# Binder notebook: an acidic helical site on a signal transducing protein

One arginine stands alone in this site. Around it the target shows glutamates, an aspartate, and a run of isoleucines, so a partner has to satisfy both negative charge and grease. The target was a putative signal transducing protein from Alkaliphilus, and the binder was an 83-residue minibinder. Nothing here was measured in a lab: structures and effects alike were computed, each effect being called from a structure model's scoring of the interface.

Target sequence: MDEKWAKLVNIDDPIEAAIIQDILKNEGVETKSRLKDNAEYMKHITGNILSTQGIDIFVVEKDIENATEIIRIYREEIQVEEDDI

Starting binder sequence: DHELEYYYRIIYLALRRFIKQADEITSEEDIRRYFEQFWEEFLEEVPGIDPEEQDYLYEIFERIFEKAYLILLRLRKRREKKQ

In silico complex, binder last:
Amino acid sequence: MDEKWAKLVNIDDPIEAAIIQDILKNEGVETKSRLKDNAEYMKHITGNILSTQGIDIFVVEKDIENATEIIRIYREEIQVEEDDI
Amino acid sequence: DHELEYYYRIIYLALRRFIKQADEITSEEDIRRYFEQFWEEFLEEVPGIDPEEQDYLYEIFERIFEKAYLILLRLRKRREKKQ
């Protein structure tokens, strides 16, 4: 039985992408990540990964709504700014 | 300056470890202890930060860990309220 994978979000920072995947895993959501096509090409040329277009995170289609809500909660907490410098 | 970006990379990696251990972290006292252990390891990894900068980074990193804890709490409560 093949489940269909759908793109959930693109995250520029590989560390942040990994954190989001860890959070989703804690909530029981299986994920995959993939570098954008250009990053794979640059890896072949330079031997290094260049994250110019970020990391795509995929989830099984049945989990997309749950995963989207989890990401919304994550972003709400991270983006609460305090006005002190 | 590249030093600040480097410090943030360190704390994000520590957050990944923290999130993977989320089931073991059940109270604010657990978060405090976890953060203090991270802070000691950070100072060992990045020696030579002057005291005023240390106070600044401590406050910033403490808030980042607090936000991560709040995320985990909200998600735990959401999971428990399955309808």

The lone arginine is the target's R72. The starting binder met the site with helices 1 and 3. Each candidate below altered the incumbent, meaning the best design so far, and replaced it only if predicted to bind better.

## L75E

L75, on helix 3 of the binder, lay against the target's E27, I70 and I73. This mutation put an acid there.

If L75E went ahead, the prediction ran, the incumbent would be the better binder of the target, by a plain margin. The incumbent stayed. The model could not place the variant confidently, so its new contacts are unknown. A likely reason is that a negative charge suits neither the two isoleucines nor E27.

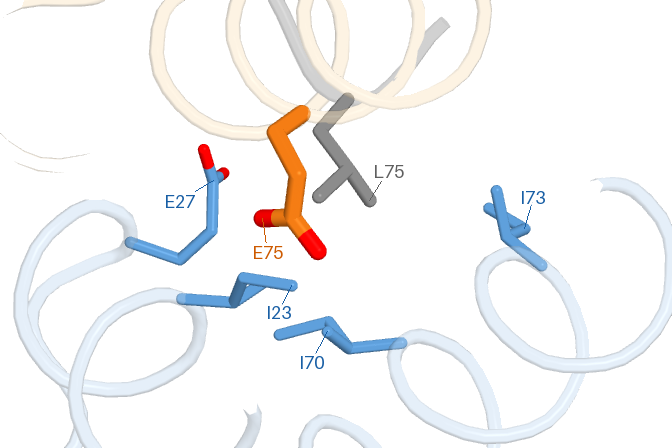
L75E laid onto the earlier design's pose, with the old side chain gray, the new one orange, and the target's I23, E27, I70 and I73 blue. Throughout, dashed lines are the polar contacts of just the one model drawn; the text follows the consensus of the predictions, so the two can differ.

## K67I with R74Y

Both positions are on the binder's helix 3. K67 only grazed the target's E77, I78 and V80. R74 formed salt bridges with E76 and E77 and lay against I73, though close to the like-charged R72.

Predicted classification of the pair: strongly affinity-reducing. The incumbent stayed. No reliable placement came back. Tyrosine cannot supply the positive charge that R74 offered the two glutamates, which may explain much of the loss, but the mutations were not separated.

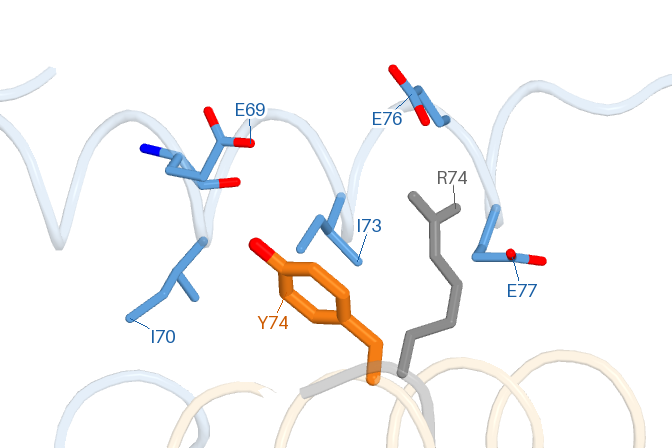
R74Y laid onto the earlier design's pose, with the target's E69, I70, I73, E76 and E77.

## D1S with E66Y

D1, in the binder's leading loop, and E66, on helix 3, had no steady contact with the target. Serine and tyrosine took their places.

This variant was predicted to be a stronger binder than the incumbent, by a plain margin. Both mutations were carried forward. Neither new residue touched the target steadily, so the contacts do not explain the gain.

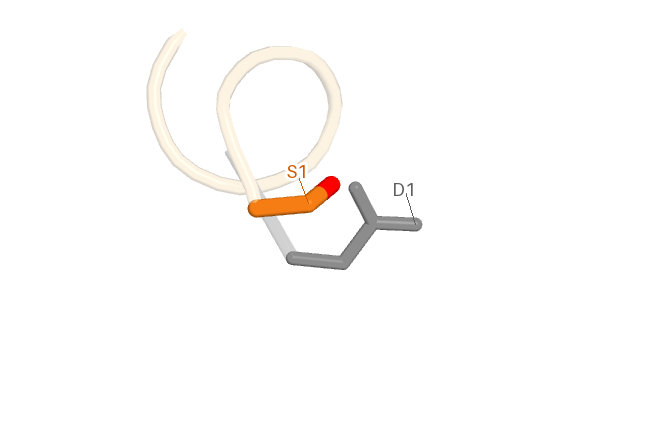
D1S, with the old binder laid onto the new pose; no target residue is close enough to be drawn.

## L75A with R79E

L75 still lay against the target's E27, I70 and I73. One helical turn on, the binder's R79 held a salt bridge with E27. This candidate shortened the first side chain and reversed the charge of the second.

Predicted change in binding: a large decrease. The incumbent stayed. The variant had no trustworthy pose. An acid at 79 would probably repel E27, while alanine offers the isoleucines less surface; the shares cannot be divided.

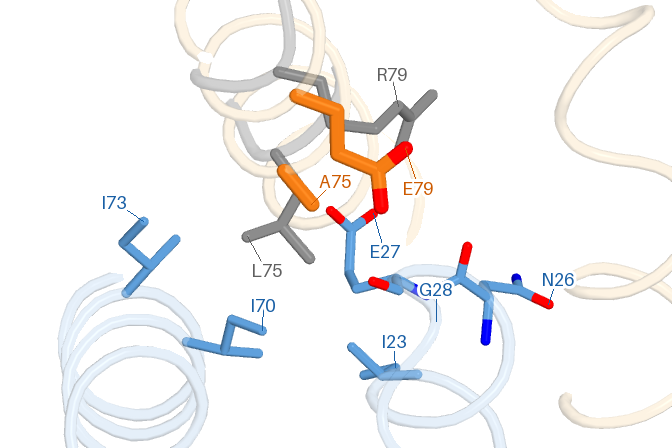
L75A and R79E laid onto the earlier design's pose, with the target's I23, N26, E27, G28, I70 and I73.

## Y12F with K67F

Y12, on the binder's helix 1, rested on the target's I15 and A18. K67 lay against I78. Both became phenylalanine.

With Y12F and K67F in place, the incumbent was predicted to be the better binder by a wide margin, and it stayed. The model gave no dependable placement, so the contacts do not show which mutation did the harm.

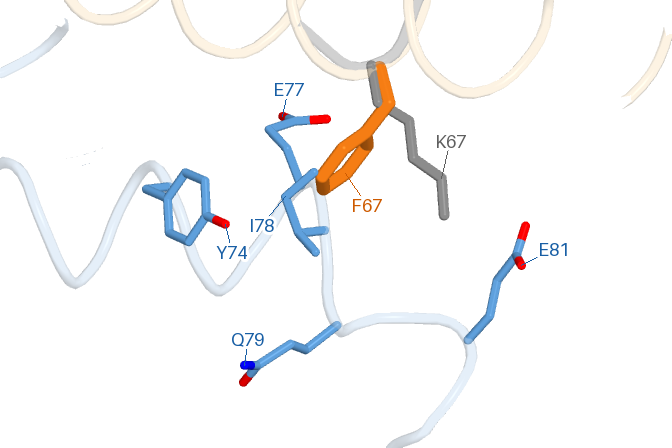
K67F laid onto the earlier design's pose, with the target's Y74, E77, I78, Q79 and E81.

## R16G with E45K and Y58L

The binder's R16, on helix 1, packed against the target's D22 and formed a salt bridge with it. E45 on helix 2 and Y58 on helix 3 had no steady target contact.

Predicted classification: affinity-reducing, plainly so. The incumbent stayed. G16 merely brushed D22. Elsewhere Y8 gained contact with I15 and the binder's I19 with N26, while Y12 let go of I15. Losing the charge pair with D22 is the likeliest cause, though three mutations came together.

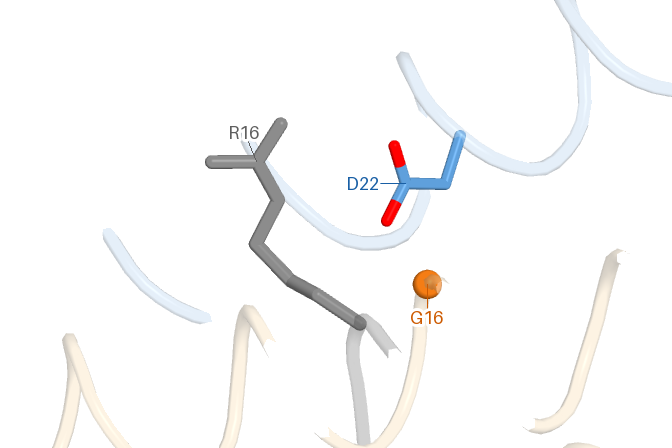
R16G, with the target's D22.

## E5I with L75G and R78E

E5, on helix 1 of the binder, had no steady target contact. L75 kept its place against E27, I70 and I73, and R78 hydrogen-bonded to the target's N66 while lying against E69.

The triple variant was predicted to be a far weaker binder than the incumbent, which stayed. Its pose was not reliable. Glycine has no side chain to cover the isoleucines, and a glutamate at 78 would face E69 with like charge; either could have contributed.

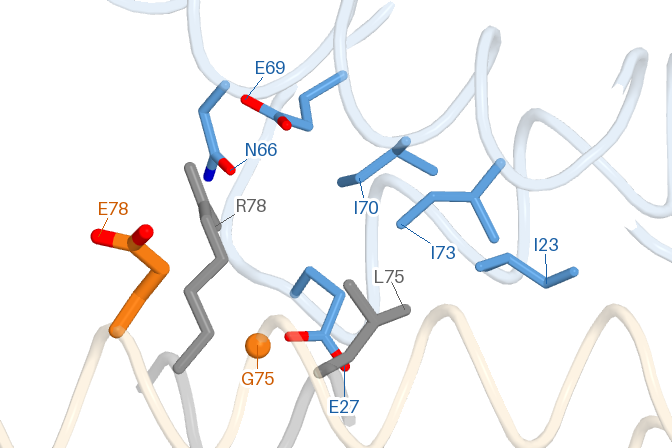
L75G and R78E, with the target's I23, E27, N66, E69, I70 and I73.

## Y8L with K67I and I71V

On the binder, Y8 skimmed the target's I15, K67 lay against I78, and I71 packed against Y74, E77 and I78.

Predicted change in binding: a plain decrease. The incumbent stayed. The whole pose shifted. L8 lost its touch on I15, I67 reached E77 and I78, and V71 kept Y74 and E77 but not I78. Valine's smaller side chain may account for that last loss, but the combined result assigns no blame.

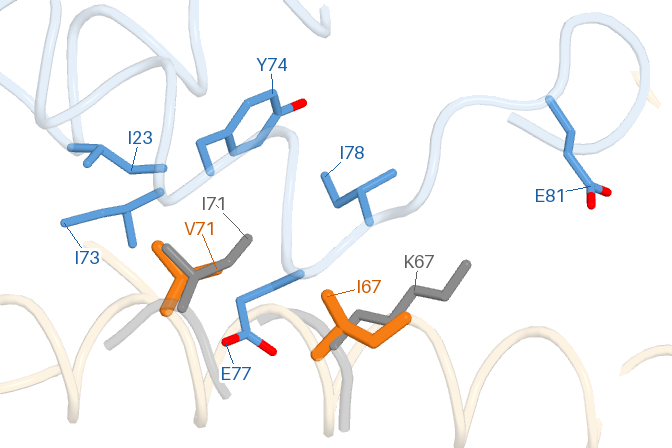
I71V and K67I, with the target's I23, I73, Y74, E77, I78 and E81.

## L72M

L72, on the binder's helix 3, only grazed the target's N26. Here it became methionine, with nothing else altered.

If L72M went ahead, the incumbent was predicted to be outperformed as a binder of the target, by a plain margin. The mutation was carried forward. M72 packed against both I23 and N26; its longer, still greasy side chain probably made that possible.

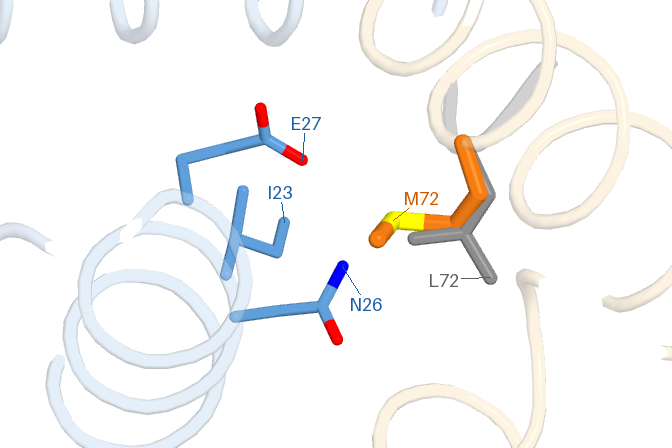
L72M, with the target's I23, N26 and E27.

## I64R with K67L and L70K

All three positions are on the binder's helix 3. I64 had no steady target contact, K67 grazed E77, I78 and V80, and L70 grazed E77.

Predicted classification: affinity-enhancing, plainly so. All three were carried forward. L67 now packed against E77 and I78, and K70 skimmed E77 and E81, while R64 touched nothing steadily. R63 gained a salt bridge with E81, the binder's I19 met the target's I19, and I71 lost I78. Placing a lysine near acids plausibly helped, but the three were never separated.

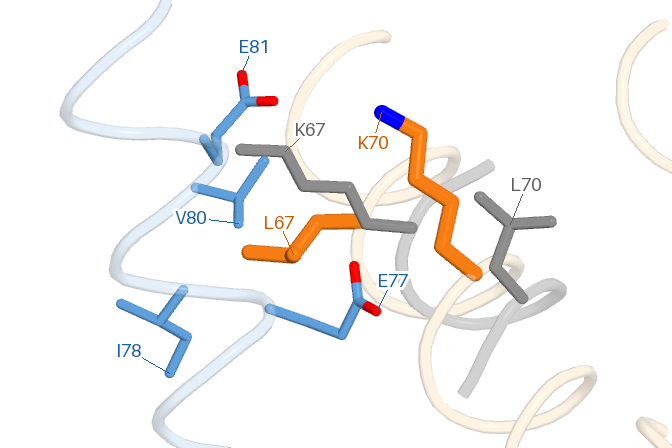
K67L and L70K, with the target's E77, I78, V80 and E81.

## R79K

The binder's R79 formed a salt bridge with the target's E27. Lysine kept the positive charge.

The R79K variant was predicted to be a far weaker binder than the incumbent, which stayed. K79 still paired with E27 and packed against it too; the only listed loss was between the binder's I19 and the target's I19. Those contacts do not account for so large a drop.

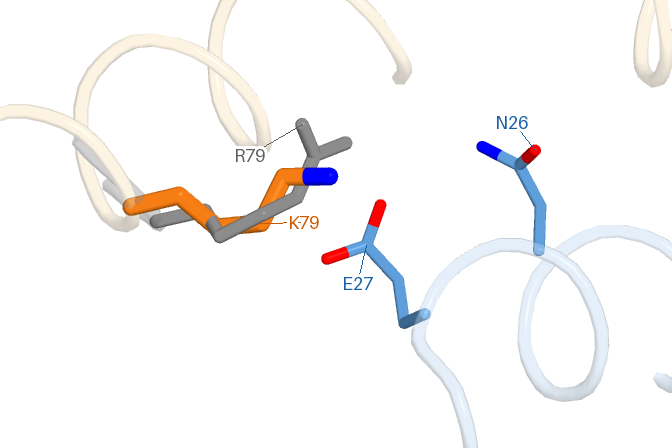
R79K, with the target's N26 and E27.

## I19M

On helix 1, the binder's I19 packed against the target's I19, D22 and I23. It became methionine.

Predicted change in binding: a large decrease. The incumbent stayed. M19 kept only I23, and M72 lost both I23 and N26, although R79 gained packing against E27. Methionine's different shape probably disturbed the fit here.

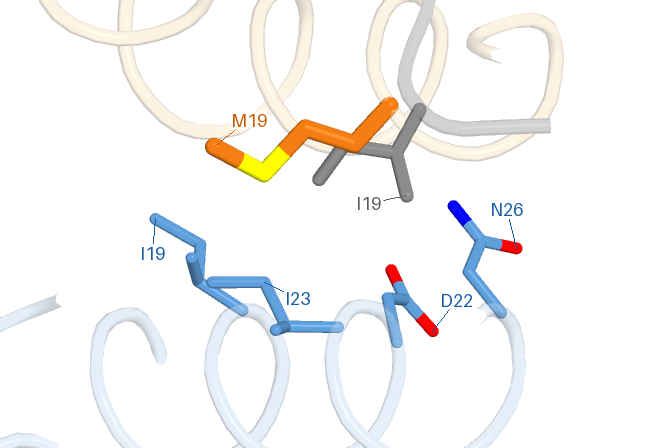
I19M, with the target's I19, D22, I23 and N26.

## I11L with K81A

Neither I11, on the binder's helix 1, nor K81, on helix 3, had steady contact with the target.

With I11L and K81A, the incumbent was predicted to be outperformed as a binder, by a plain margin. Both were carried forward. The new residues touched nothing steadily either, and the contact between the two I19 residues, one on each protein, disappeared. The contacts leave this gain unexplained.

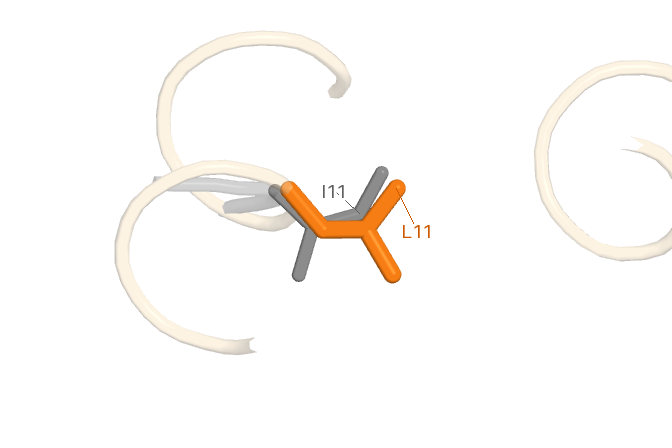
I11L; no target residue is close enough to be drawn.

## I19N

The binder's I19 now lay against the target's D22 and I23. Asparagine replaced it.

Predicted classification: strongly affinity-reducing. The incumbent stayed. At N19 only a hydrogen bond from the binder's backbone to N26 was listed, and M72 again lost I23 and N26. A polar side chain is probably a poor substitute for grease beside I23.

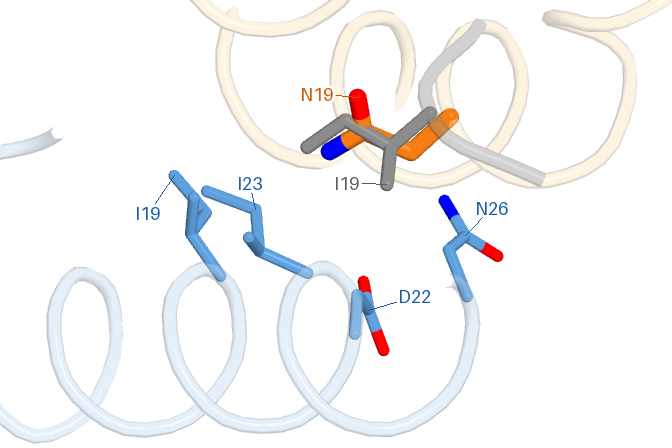
I19N, with the target's I19, D22, I23 and N26.

## Y12A with M72Q

The binder's Y12 rested on the target's I15, and M72 on I23 and N26.

The double variant was predicted to be a plainly weaker binder than the incumbent, which stayed. A12 still touched I15. Q72 hydrogen-bonded to N26 but lost I23; I19's backbone gained a hydrogen bond to N26, and K70 lost its salt bridge with E81. Glutamine's polarity probably suits I23 less well, though the mutations came as a pair.

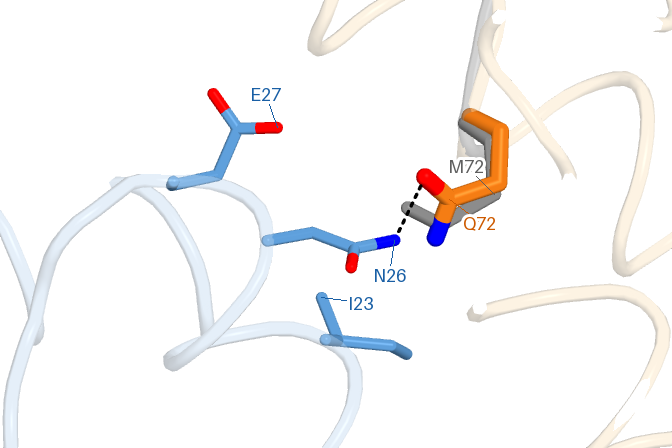
M72Q, with the target's I23, N26 and E27.

## K20Q with L75M and K82F

The binder's K20 grazed the target's D22 and N26, L75 packed against E27, I70 and I73, and K82 grazed N66.

Predicted change in binding: a plain decrease. The incumbent stayed. Q20 and M75 touched the same residues as before, while F82 lost N66. That small change hardly explains the result.

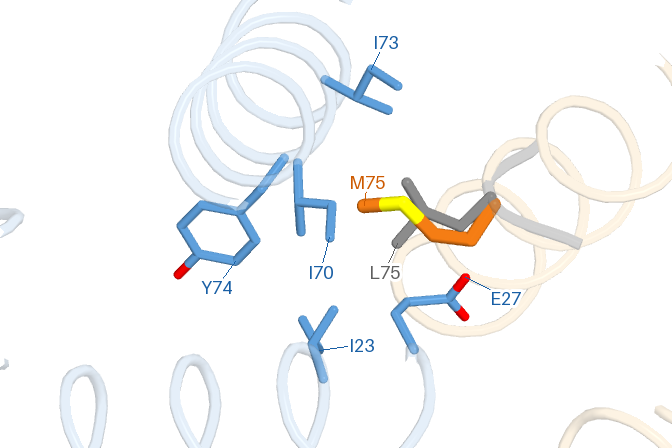
L75M, with the target's I23, E27, I70, I73 and Y74.

## L4M with R16G and I71V

L4, on the binder's helix 1, had no steady target contact. R16 held its salt bridge with D22, and I71 packed against Y74 and E77.

With these three mutations, the incumbent was predicted to be the better binder by a wide margin, and it stayed. G16 only brushed D22. V71 kept its contacts and added I23, and the binder's I19 gained N26, but L67 and K70 both lost E81. Weaker charge pairing with D22 and E81 is a plausible cause.

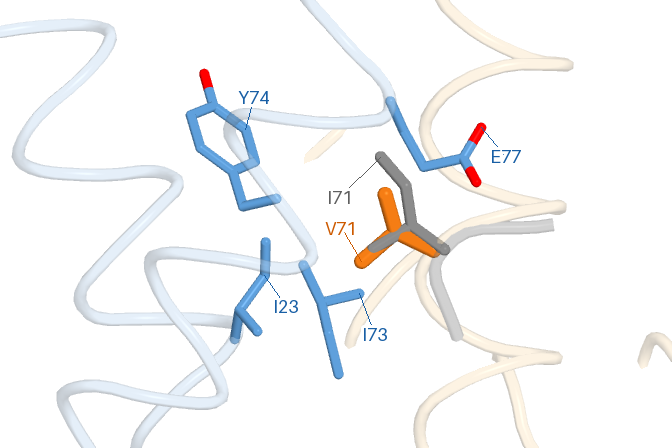
I71V, with the target's I23, I73, Y74 and E77.

## The final incumbent

The last incumbent carried D1S, E66Y, L72M, I64R, K67L, L70K, I11L and K81A. It was predicted to bind far better than the starting design, with a confidently modelled interface.

Final binder sequence: SHELEYYYRILYLALRRFIKQADEITSEEDIRRYFEQFWEEFLEEVPGIDPEEQDYLYEIFERRFYLAYKIMLRLRKRREAKQ

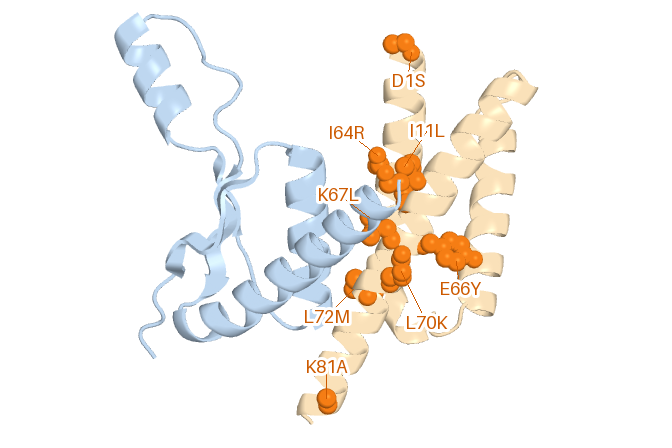
The whole final complex, target pale blue and binder pale orange, with the side chains that differ from the start as orange spheres.

## What this target wants from a binder

The predictions favor grease against the isoleucines and positive charge against the acids. At binder position 19, isoleucine beside D22 and I23 is the clearest requirement: methionine and asparagine each cost a great deal alone. At 75, leucine should stay against E27, I70 and I73; glutamate failed alone, while alanine, glycine and methionine failed only in company. At 72, methionine reaching I23 and N26 is favored over leucine, and glutamine looked poorer in a pair.

Arginine at 79 is favored opposite E27, and even lysine was not an adequate substitute. Arginines at 16, 74 and 78 face D22, the E76 and E77 pair, and N66 with E69. Losing any of them went with a worse prediction, though always alongside other mutations. Leucine at 67 and lysine at 70 came in with a favorable trio, near E77, I78 and E81; isoleucine or phenylalanine at 67 appeared only in losing combinations. Isoleucine at 71 and tyrosine at 12 are best left alone, with similar doubt.

What to avoid is an acid facing the target's glutamates, or a side chain too small or too polar for the isoleucines. Some predicted gains came from positions that never touched the target, so contacts alone do not tell the whole story.